# Designing an antibody Fv against an Achromobacter transcriptional regulator

The target is a transcriptional regulator from Achromobacter, or possibly one domain of it. The site considered here is mostly helical, with a few loop residues.

Target sequence: MMNLDDSGHYGPSYPALKRAIALARTQEALARILGVTQPAINKMLRSKAPLGAHHCVRIMAQLGISRQELRPTDFWEVWPDLPRPLSTASGDNTSSNQP

Starting antibody: VH: EVQLVESGGGLVQPGGSLRLSCAASGFTFSDSWMNWVRQAPGKGLEWVGEIKNNNGVITTHYAESVKGRFTISRDDSKNSLYLQMNSLKTEDTAVYYCARQVLVITPEGVAISYFDPWGQGTTVTVSS VL: DIVMTQTPLSLSVTPGQPASISCKSSQSFDSEFDFIYLNWVLQKPGQSPQRLIYEVSNRASGVPDRFSGSGSGTDFTLKISRVEAEDVGVYYCMQLLELITFGQGTKLEIK

Here is the predicted structure of the unmutated complex.
Amino acid sequence: MMNLDDSGHYGPSYPALKRAIALARTQEALARILGVTQPAINKMLRSKAPLGAHHCVRIMAQLGISRQELRPTDFWEVWPDLPRPLSTASGDNTSSNQP
Amino acid sequence: EVQLVESGGGLVQPGGSLRLSCAASGFTFSDSWMNWVRQAPGKGLEWVGEIKNNNGVITTHYAESVKGRFTISRDDSKNSLYLQMNSLKTEDTAVYYCARQVLVITPEGVAISYFDPWGQGTTVTVSS
Amino acid sequence: DIVMTQTPLSLSVTPGQPASISCKSSQSFDSEFDFIYLNWVLQKPGQSPQRLIYEVSNRASGVPDRFSGSGSGTDFTLKISRVEAEDVGVYYCMQLLELITFGQGTKLEIK
């Protein structure tokens, strides 16, 4: 759960959505890519929830932003083909099969 | 060092065609956003168009004055940008520059964009 | 199309004196979630354009601190606190938000 330090914080997809706007140039252009209205883009930007998976796929397909970047806190729960990030300090490998 | 070198300019009659090239070095060309900008004699800068590659997603956009007549393309294996100019008009007489557009996006989502570098230019003269 | 309008179109300045160039856009850049892609480029006599200021106020590498940029909304300004002979050329503002456009240019000359 993302905690707010103040009332202005946004959800986990916000940095990637801002990147999507930068690559598309404007919110209107991103809206056309996603097949939604520009007010819907504003709602997505203000949302504290992760961006819906179908929008993530469209942004990846049209703008080249990865699903991991769009849902950085839970992409492995949404897409089984993407492995959960792992960190090992000593080199032990607990995975016997890697996708 | 980062360099862009244009070539292919020359004299052509109205209605003719010409292909400009821009050779790139010193950066990863396949990740780049590239632009053509022109400058008519004694006039200011005018954007011609762009070609962008975002993880294999290629897009192009053109100024209205050239749309349908000019085509921008790239060959990433040769680090080269091209401008195919068809149905040329006397108004297309200009020095043509290629320019790399840099985009930097911070983790906080702040985006910074600018043109760097610019090539030296190649001259196109369309004379009736 | 976003129209960028520069004033003045020509400046003649005594060395050591300040200069100021205005650039006005036909649309405001002050959206909460959109970025301000307002740049200044310099074209010295006989040379190709070169980067001068990016994102309104940031100097490019190698640009002296006598150059400064400011502005917001539709109104942007480039200032040179003390003009030097090497500053001669044509200054363009440009926006990179929608279909890139340039101002008409401001020619700076030394008196």

None of these antibodies has been made or tested, so every structure and outcome is a computed prediction. Numbering runs sequentially along each chain; antibody residues carry VH or VL, and all others belong to the target. A script chooses the changes, and each variant is compared with the baseline, the best design so far.

## VH Gly109 to Ser and VL Ile36 to Thr

These positions lie in CDR-H3 and CDR-L1, respectively, and their original contacts are unknown because the starting antibody cannot be placed reliably on the target. The variant is superior by the score and becomes the baseline. VH Ser109 rests against Lys18, while VL Thr36 makes no lasting target contact. Either change, or both, could be responsible.

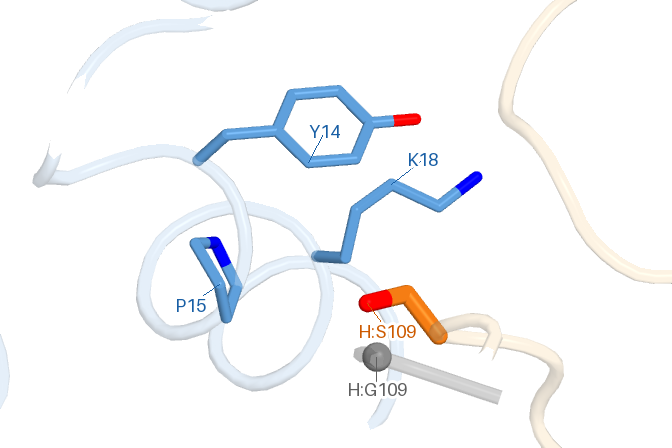
VH Gly109 to Ser, with the old residue gray, the new one orange, and target Tyr14, Pro15 and Lys18 blue. The close-ups each come from a single predicted structure, whose polar contacts are dashed; the text goes by what most predictions agree on, which may be fewer bonds.

## VH Ile105 to Leu

In CDR-H3, VH Ile105 lies against the helical residues Arg19 and Ala22. The calculation disfavors leucine, and no dependable binding arrangement emerges. Since both side chains are hydrophobic and equal in size, the position of the branch probably matters to the fit.

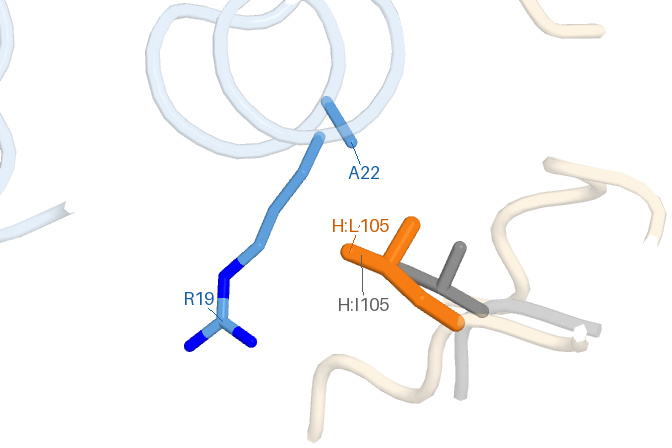
VH Ile105 to Leu beside target Arg19 and Ala22.

## VL Phe35 to Gln

The ring of VL Phe35, in CDR-L1, covers Lys18, Ile21 and Ala22. Glutamine is far inferior by the score and leaves the antibody's placement uncertain. A polar amide is likely a poor partner for this largely nonpolar patch, which includes the lysine's hydrocarbon stem.

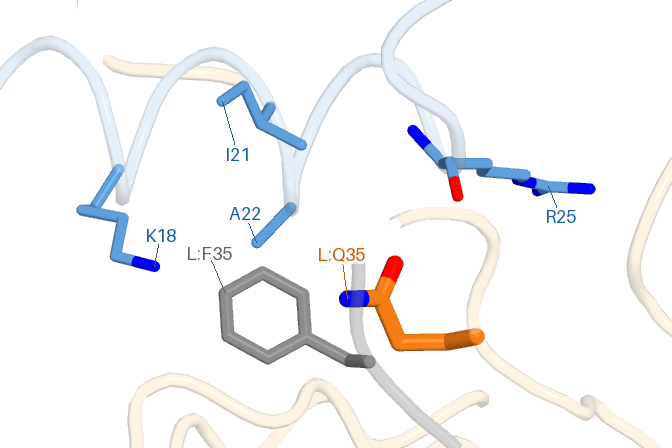
VL Phe35 to Gln with target Lys18, Ile21, Ala22 and Arg25.

## VL Leu96 to Val

VL Leu96, in CDR-L3, hydrogen-bonds to Arg25 through its own backbone. The valine variant is inferior by the score and has no reliable pose. Valine offers the same backbone groups, so the contact alone does not explain this.

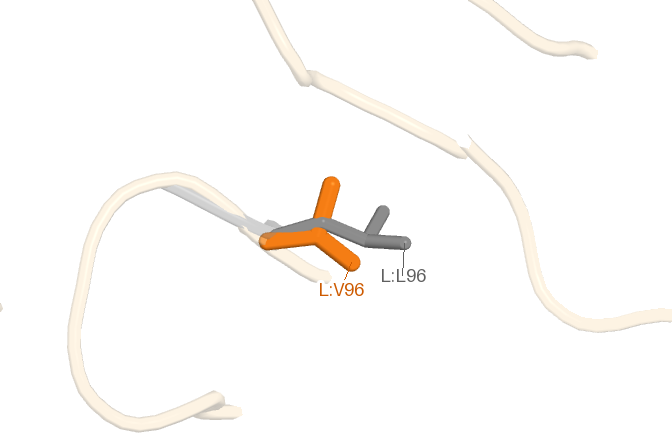
VL Leu96 to Val, with no target residue near enough to draw.

## VH Val57 to Tyr and VH Ile105 to Gln

VH Val57, in CDR-H2, grazes Met60, Ala61, Gln62 and Gly64, while VH Ile105 meets Arg19 and Ala22. The calculation strongly disfavors the pair and finds no convincing complex. Lost hydrophobic packing at VH 105 is plausible, but so is crowding by the tyrosine.

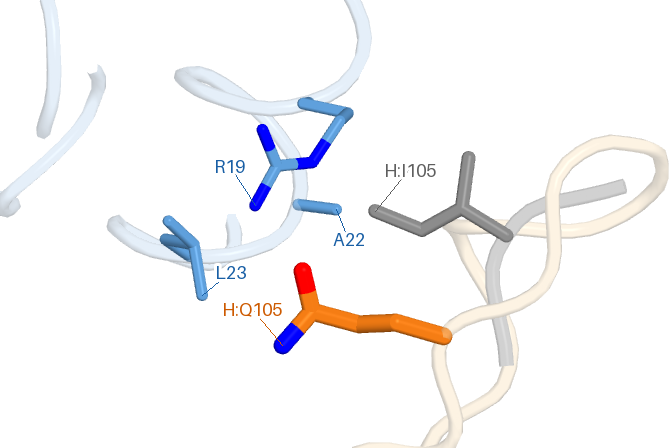
VH Ile105 to Gln near target Arg19, Ala22 and Leu23.

## VH Gln101 to Asn

VH Gln101, in CDR-H3, only brushes Arg25, a target loop residue. Shortening it by one methylene is favored by the calculation, and the change is carried forward.

Asparagine's own contact remains faint, but its surroundings rearrange. Arg25 gains packing from VH Trp33 and a hydrogen bond from VH Ser113, and loses its salt bridge with VH Glu50. VL Ser31 also gains a hydrogen bond to Gln27. The benefit therefore seems indirect, perhaps a better seating of the arginine.

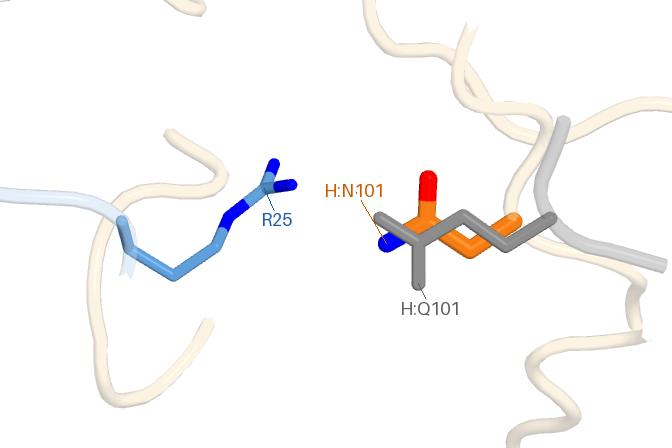
VH Gln101 to Asn beside target Arg25.

## VH Ser109 to Asp and VL Leu97 to Gly

VH Ser109 contacts Lys18, and VL Leu97, in CDR-L3, leans on Thr26. By the score this variant is about level with the baseline, which stays. The aspartate sits against Pro15 without pairing with Lys18, and the glycine skims Arg25. The VL Ser31 bond to Gln27 and VL Asp34 packing on Thr26 disappear. This pair alone cannot distinguish two neutral changes from opposing ones.

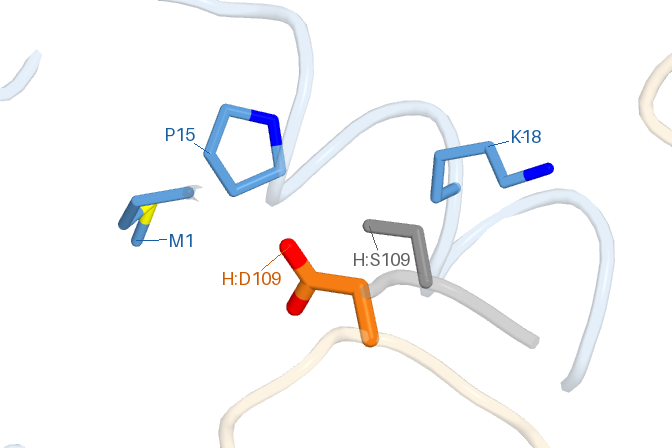
VH Ser109 to Asp with target Met1, Pro15 and Lys18.

## VL Glu98 to Tyr

VL Glu98, in CDR-L3, forms a salt bridge with Arg32. Tyrosine proves inferior by the score. It finds no steady partner, and the VL Ser31 bond to Gln27 is lost. Removing the negative charge opposite the arginine is the likeliest cost.

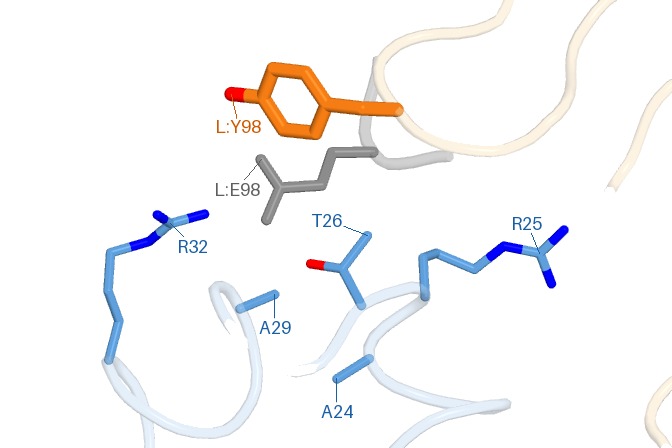
VL Glu98 to Tyr near target Thr26, Ala29 and Arg32.

## VH Ser113 to Leu

VH Ser113, in CDR-H3, hydrogen-bonds to Arg25. Leucine here is disfavored by the calculation. It presses against Arg25, the VH Glu50 salt bridge returns, and VH Ala111 settles onto Ala22. However, VH Trp33 loses its packing on Arg25, as does VH Asn54 on Leu23. A small hydroxyl group apparently suits this spot better than hydrophobic bulk.

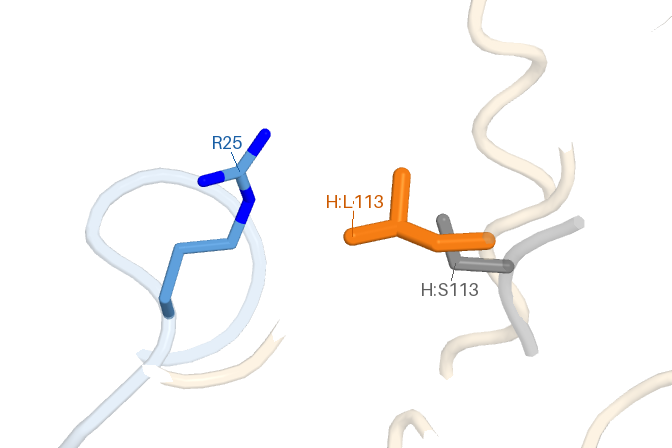
VH Ser113 to Leu next to target Arg25.

## VL Tyr37 to Asp and VL Glu98 to Gln

VL Tyr37, in CDR-L1, lies against Arg25, and VL Glu98 pairs with Arg32. Together the changes are far inferior by the score, with no trustworthy pose. Losing the ring, neutralizing the glutamate or both may be responsible; an added acid near Arg25 evidently does not compensate.

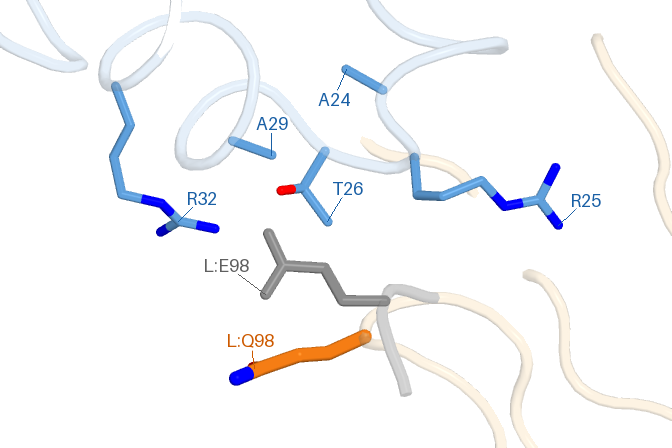
VL Glu98 to Gln, overlaid on the baseline pose, with target Thr26, Ala29 and Arg32.

## VH Ala111 to Met

VH Ala111, in CDR-H3, just reaches Ala22. Methionine is heavily disfavored by the calculation. It contacts Lys18 and Ala22, but the antibody shifts: VH Ile105 leaves Ala22, VH Ser109 leaves Lys18, and Arg25 trades its VH Ser113 bond for the VH Glu50 salt bridge. The longer side chain seems to make room at its neighbors' expense.

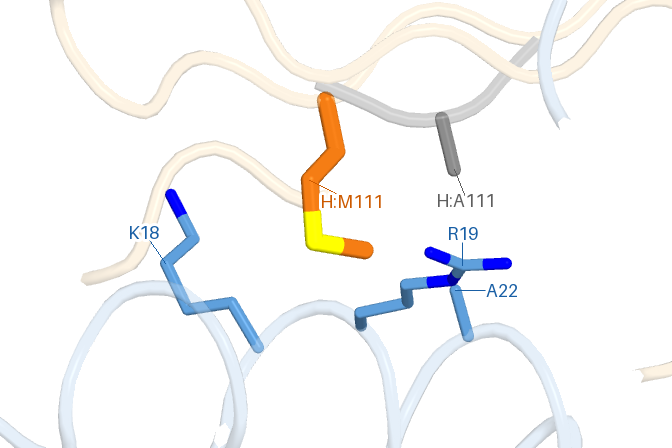
VH Ala111 to Met with target Lys18, Arg19 and Ala22.

## VH Ser109 to Trp and VL Leu96 to Trp

VH Ser109 touches Lys18, while the backbone of VL Leu96 bonds to Arg25. By the score, the double tryptophan variant is greatly inferior, and its position on the target is unresolved. One or both large rings may not fit.

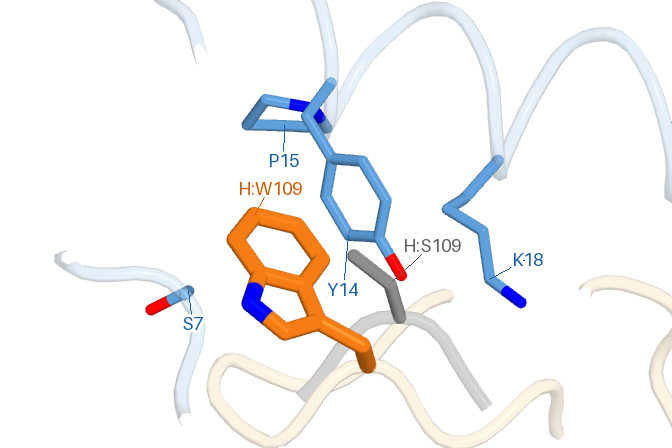
VH Ser109 to Trp near target Ser7, Tyr14, Pro15 and Lys18.

## VL Asp34 to Tyr

VL Asp34, in CDR-L1, nestles against Thr26 and Gln27 and hydrogen-bonds to the Gln27 backbone. The calculation disfavors tyrosine by a wide margin and yields no reliable complex. A short carboxylate is well suited to accepting a backbone hydrogen bond where a helix begins, a geometry that tyrosine probably cannot reproduce.

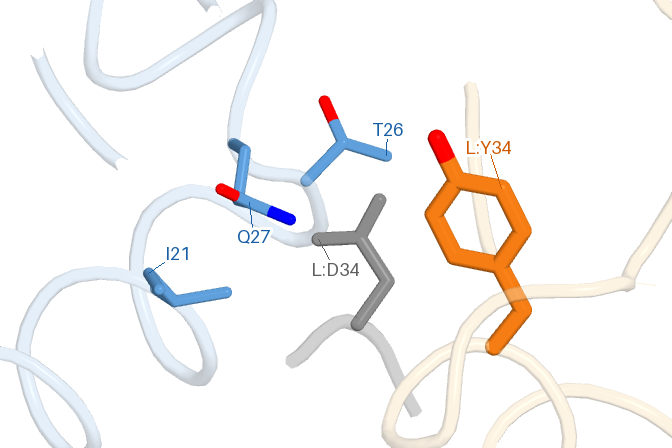
VL Asp34 to Tyr, overlaid on the baseline pose, with target Ile21, Thr26 and Gln27.

## VH Trp33 to Phe and VL Tyr37 to Arg

VH Trp33, in CDR-H1, contacts Leu23 and Arg25, and VL Tyr37 also flanks Arg25. This variant is far inferior by the score and cannot be placed with confidence. The smaller ring may cover less surface and the new arginine may repel Arg25, but their effects cannot be separated.

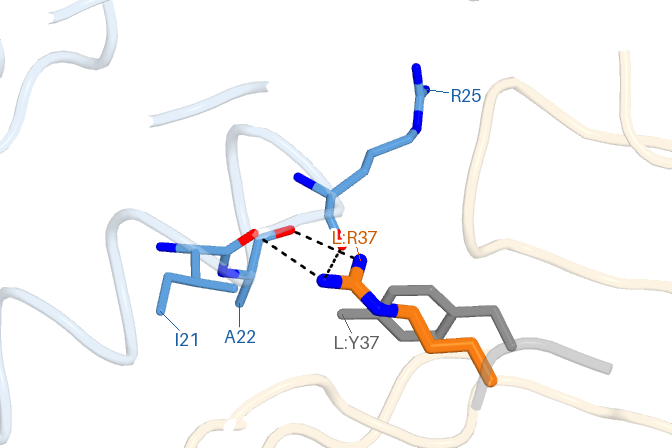
VL Tyr37 to Arg beside target Ile21, Ala22 and Arg25.

## VL Leu97 to Gly

VL Leu97, which rests on Thr26, now changes alone. The calculation favors glycine, making this the new baseline. The glycine only grazes Arg25, and the VL Ser31 bond to Gln27 goes, so the contacts do not explain the gain; added backbone freedom might. The earlier tie came from the same baseline, suggesting that VH Asp109 cancels this benefit.

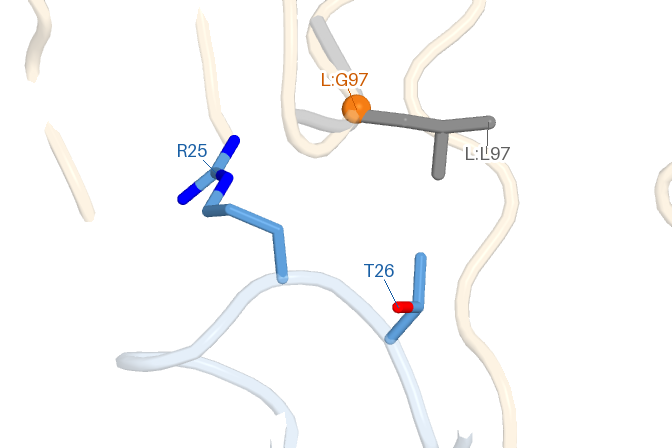
VL Leu97 to Gly with target Arg25 and Thr26.

## VH Ser113 to Asn and VL Glu32 to Ile

VH Ser113 bonds to Arg25. VL Glu32, in CDR-L1, makes a salt bridge with Arg46 and bonds to Gln27 through its own backbone. Changing both is strongly disfavored by the calculation.

The asparagine has no stable contact, and the isoleucine scarcely reaches Gln27. VL Phe33 loses Asn42 and Arg46, VH Asn54 moves from Leu23 to Leu63, and Arg25 pairs with VH Glu50 and VH Asn101. Disruption around either arginine could account for the result.

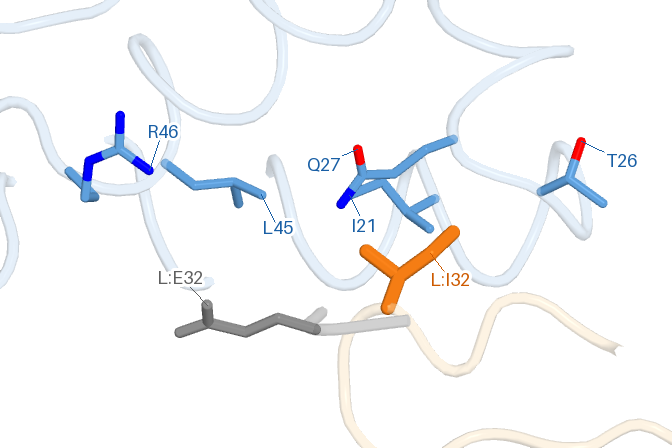
VL Glu32 to Ile near target Gln27, Leu45 and Arg46.

## VH Asn101 to Gln and VL Asp34 to Gly

VH Asn101 lightly touches Arg25, while VL Asp34 lies against Gln27 and bonds to its backbone. The variant is much inferior by the score. The restored glutamine bonds to Arg25, which regains VH Glu50 and loses VH Ser113. The backbones of VL Gly34 and VL Phe33 both bond to Gln27. These new bonds apparently do not replace what is lost, and earlier single changes make both positions plausible contributors.

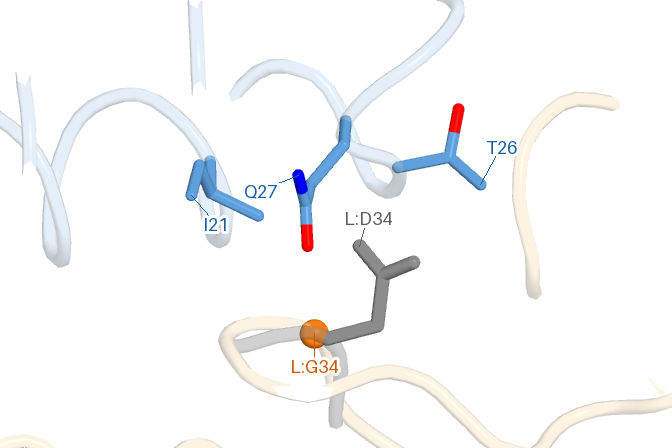
VL Asp34 to Gly with target Ile21, Thr26 and Gln27.

## VL Tyr37 to Met

VL Tyr37 sits against Arg25. With methionine, the design is inferior by the score. The new side chain only skims Ala22 and Arg25, and VL Glu32 loses its bond to Gln27. VH Glu50 and VH Asn101 engage Arg25, and VH Lys52 bonds to the Leu23 backbone. A flat ring likely supports the arginine better than a flexible chain does.

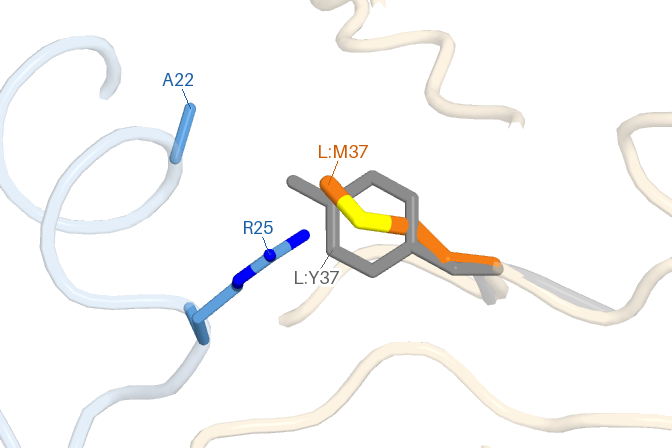
VL Tyr37 to Met beside target Ala22 and Arg25.

## The resulting design

The best design carries VH Gln101 to Asn, VH Gly109 to Ser, VL Ile36 to Thr and VL Leu97 to Gly. It is far superior to the start by the score, although confidence in its predicted interface is only moderate.

Final sequence: VH: EVQLVESGGGLVQPGGSLRLSCAASGFTFSDSWMNWVRQAPGKGLEWVGEIKNNNGVITTHYAESVKGRFTISRDDSKNSLYLQMNSLKTEDTAVYYCARNVLVITPESVAISYFDPWGQGTTVTVSS VL: DIVMTQTPLSLSVTPGQPASISCKSSQSFDSEFDFTYLNWVLQKPGQSPQRLIYEVSNRASGVPDRFSGSGSGTDFTLKISRVEAEDVGVYYCMQLGELITFGQGTKLEIK

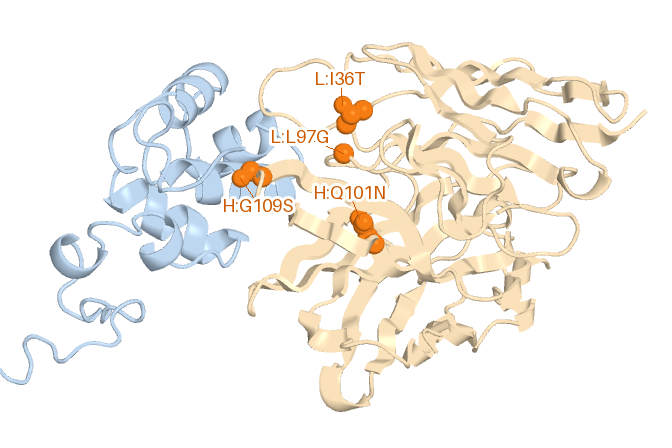
The final complex, with the target pale blue, the antibody pale orange and side chains that differ from the start as orange spheres.

## What this target wants from a binder

The predictions favor surrounding target Arg25 with aromatic and small polar groups: the rings of VH Trp33 and VL Tyr37, hydrogen bonds from VH Ser113 and the VL Leu96 backbone, and the short VH Asn101 and VL Gly97 nearby. A salt bridge to this arginine is no guarantee of progress, since every variant that regains the one from VH Glu50 is disfavored.

Along the helix from Lys18 to Ala22, they favor the hydrophobic shapes of VL Phe35 and VH Ile105, with small residues at VH 109 and VH 111. Acids suit three other places: VL Glu98 opposite Arg32, VL Asp34 at the Gln27 backbone, and VL Glu32 opposite Arg46, though the last is never changed alone. VL Phe33 covers Tyr14, Asn42, Leu45 and Arg46 in the model, but alternatives there are untested.

The calculations argue against removing the contacting rings or acids, and against adding bulk at the small CDR-H3 positions, where a new contact can displace several existing ones.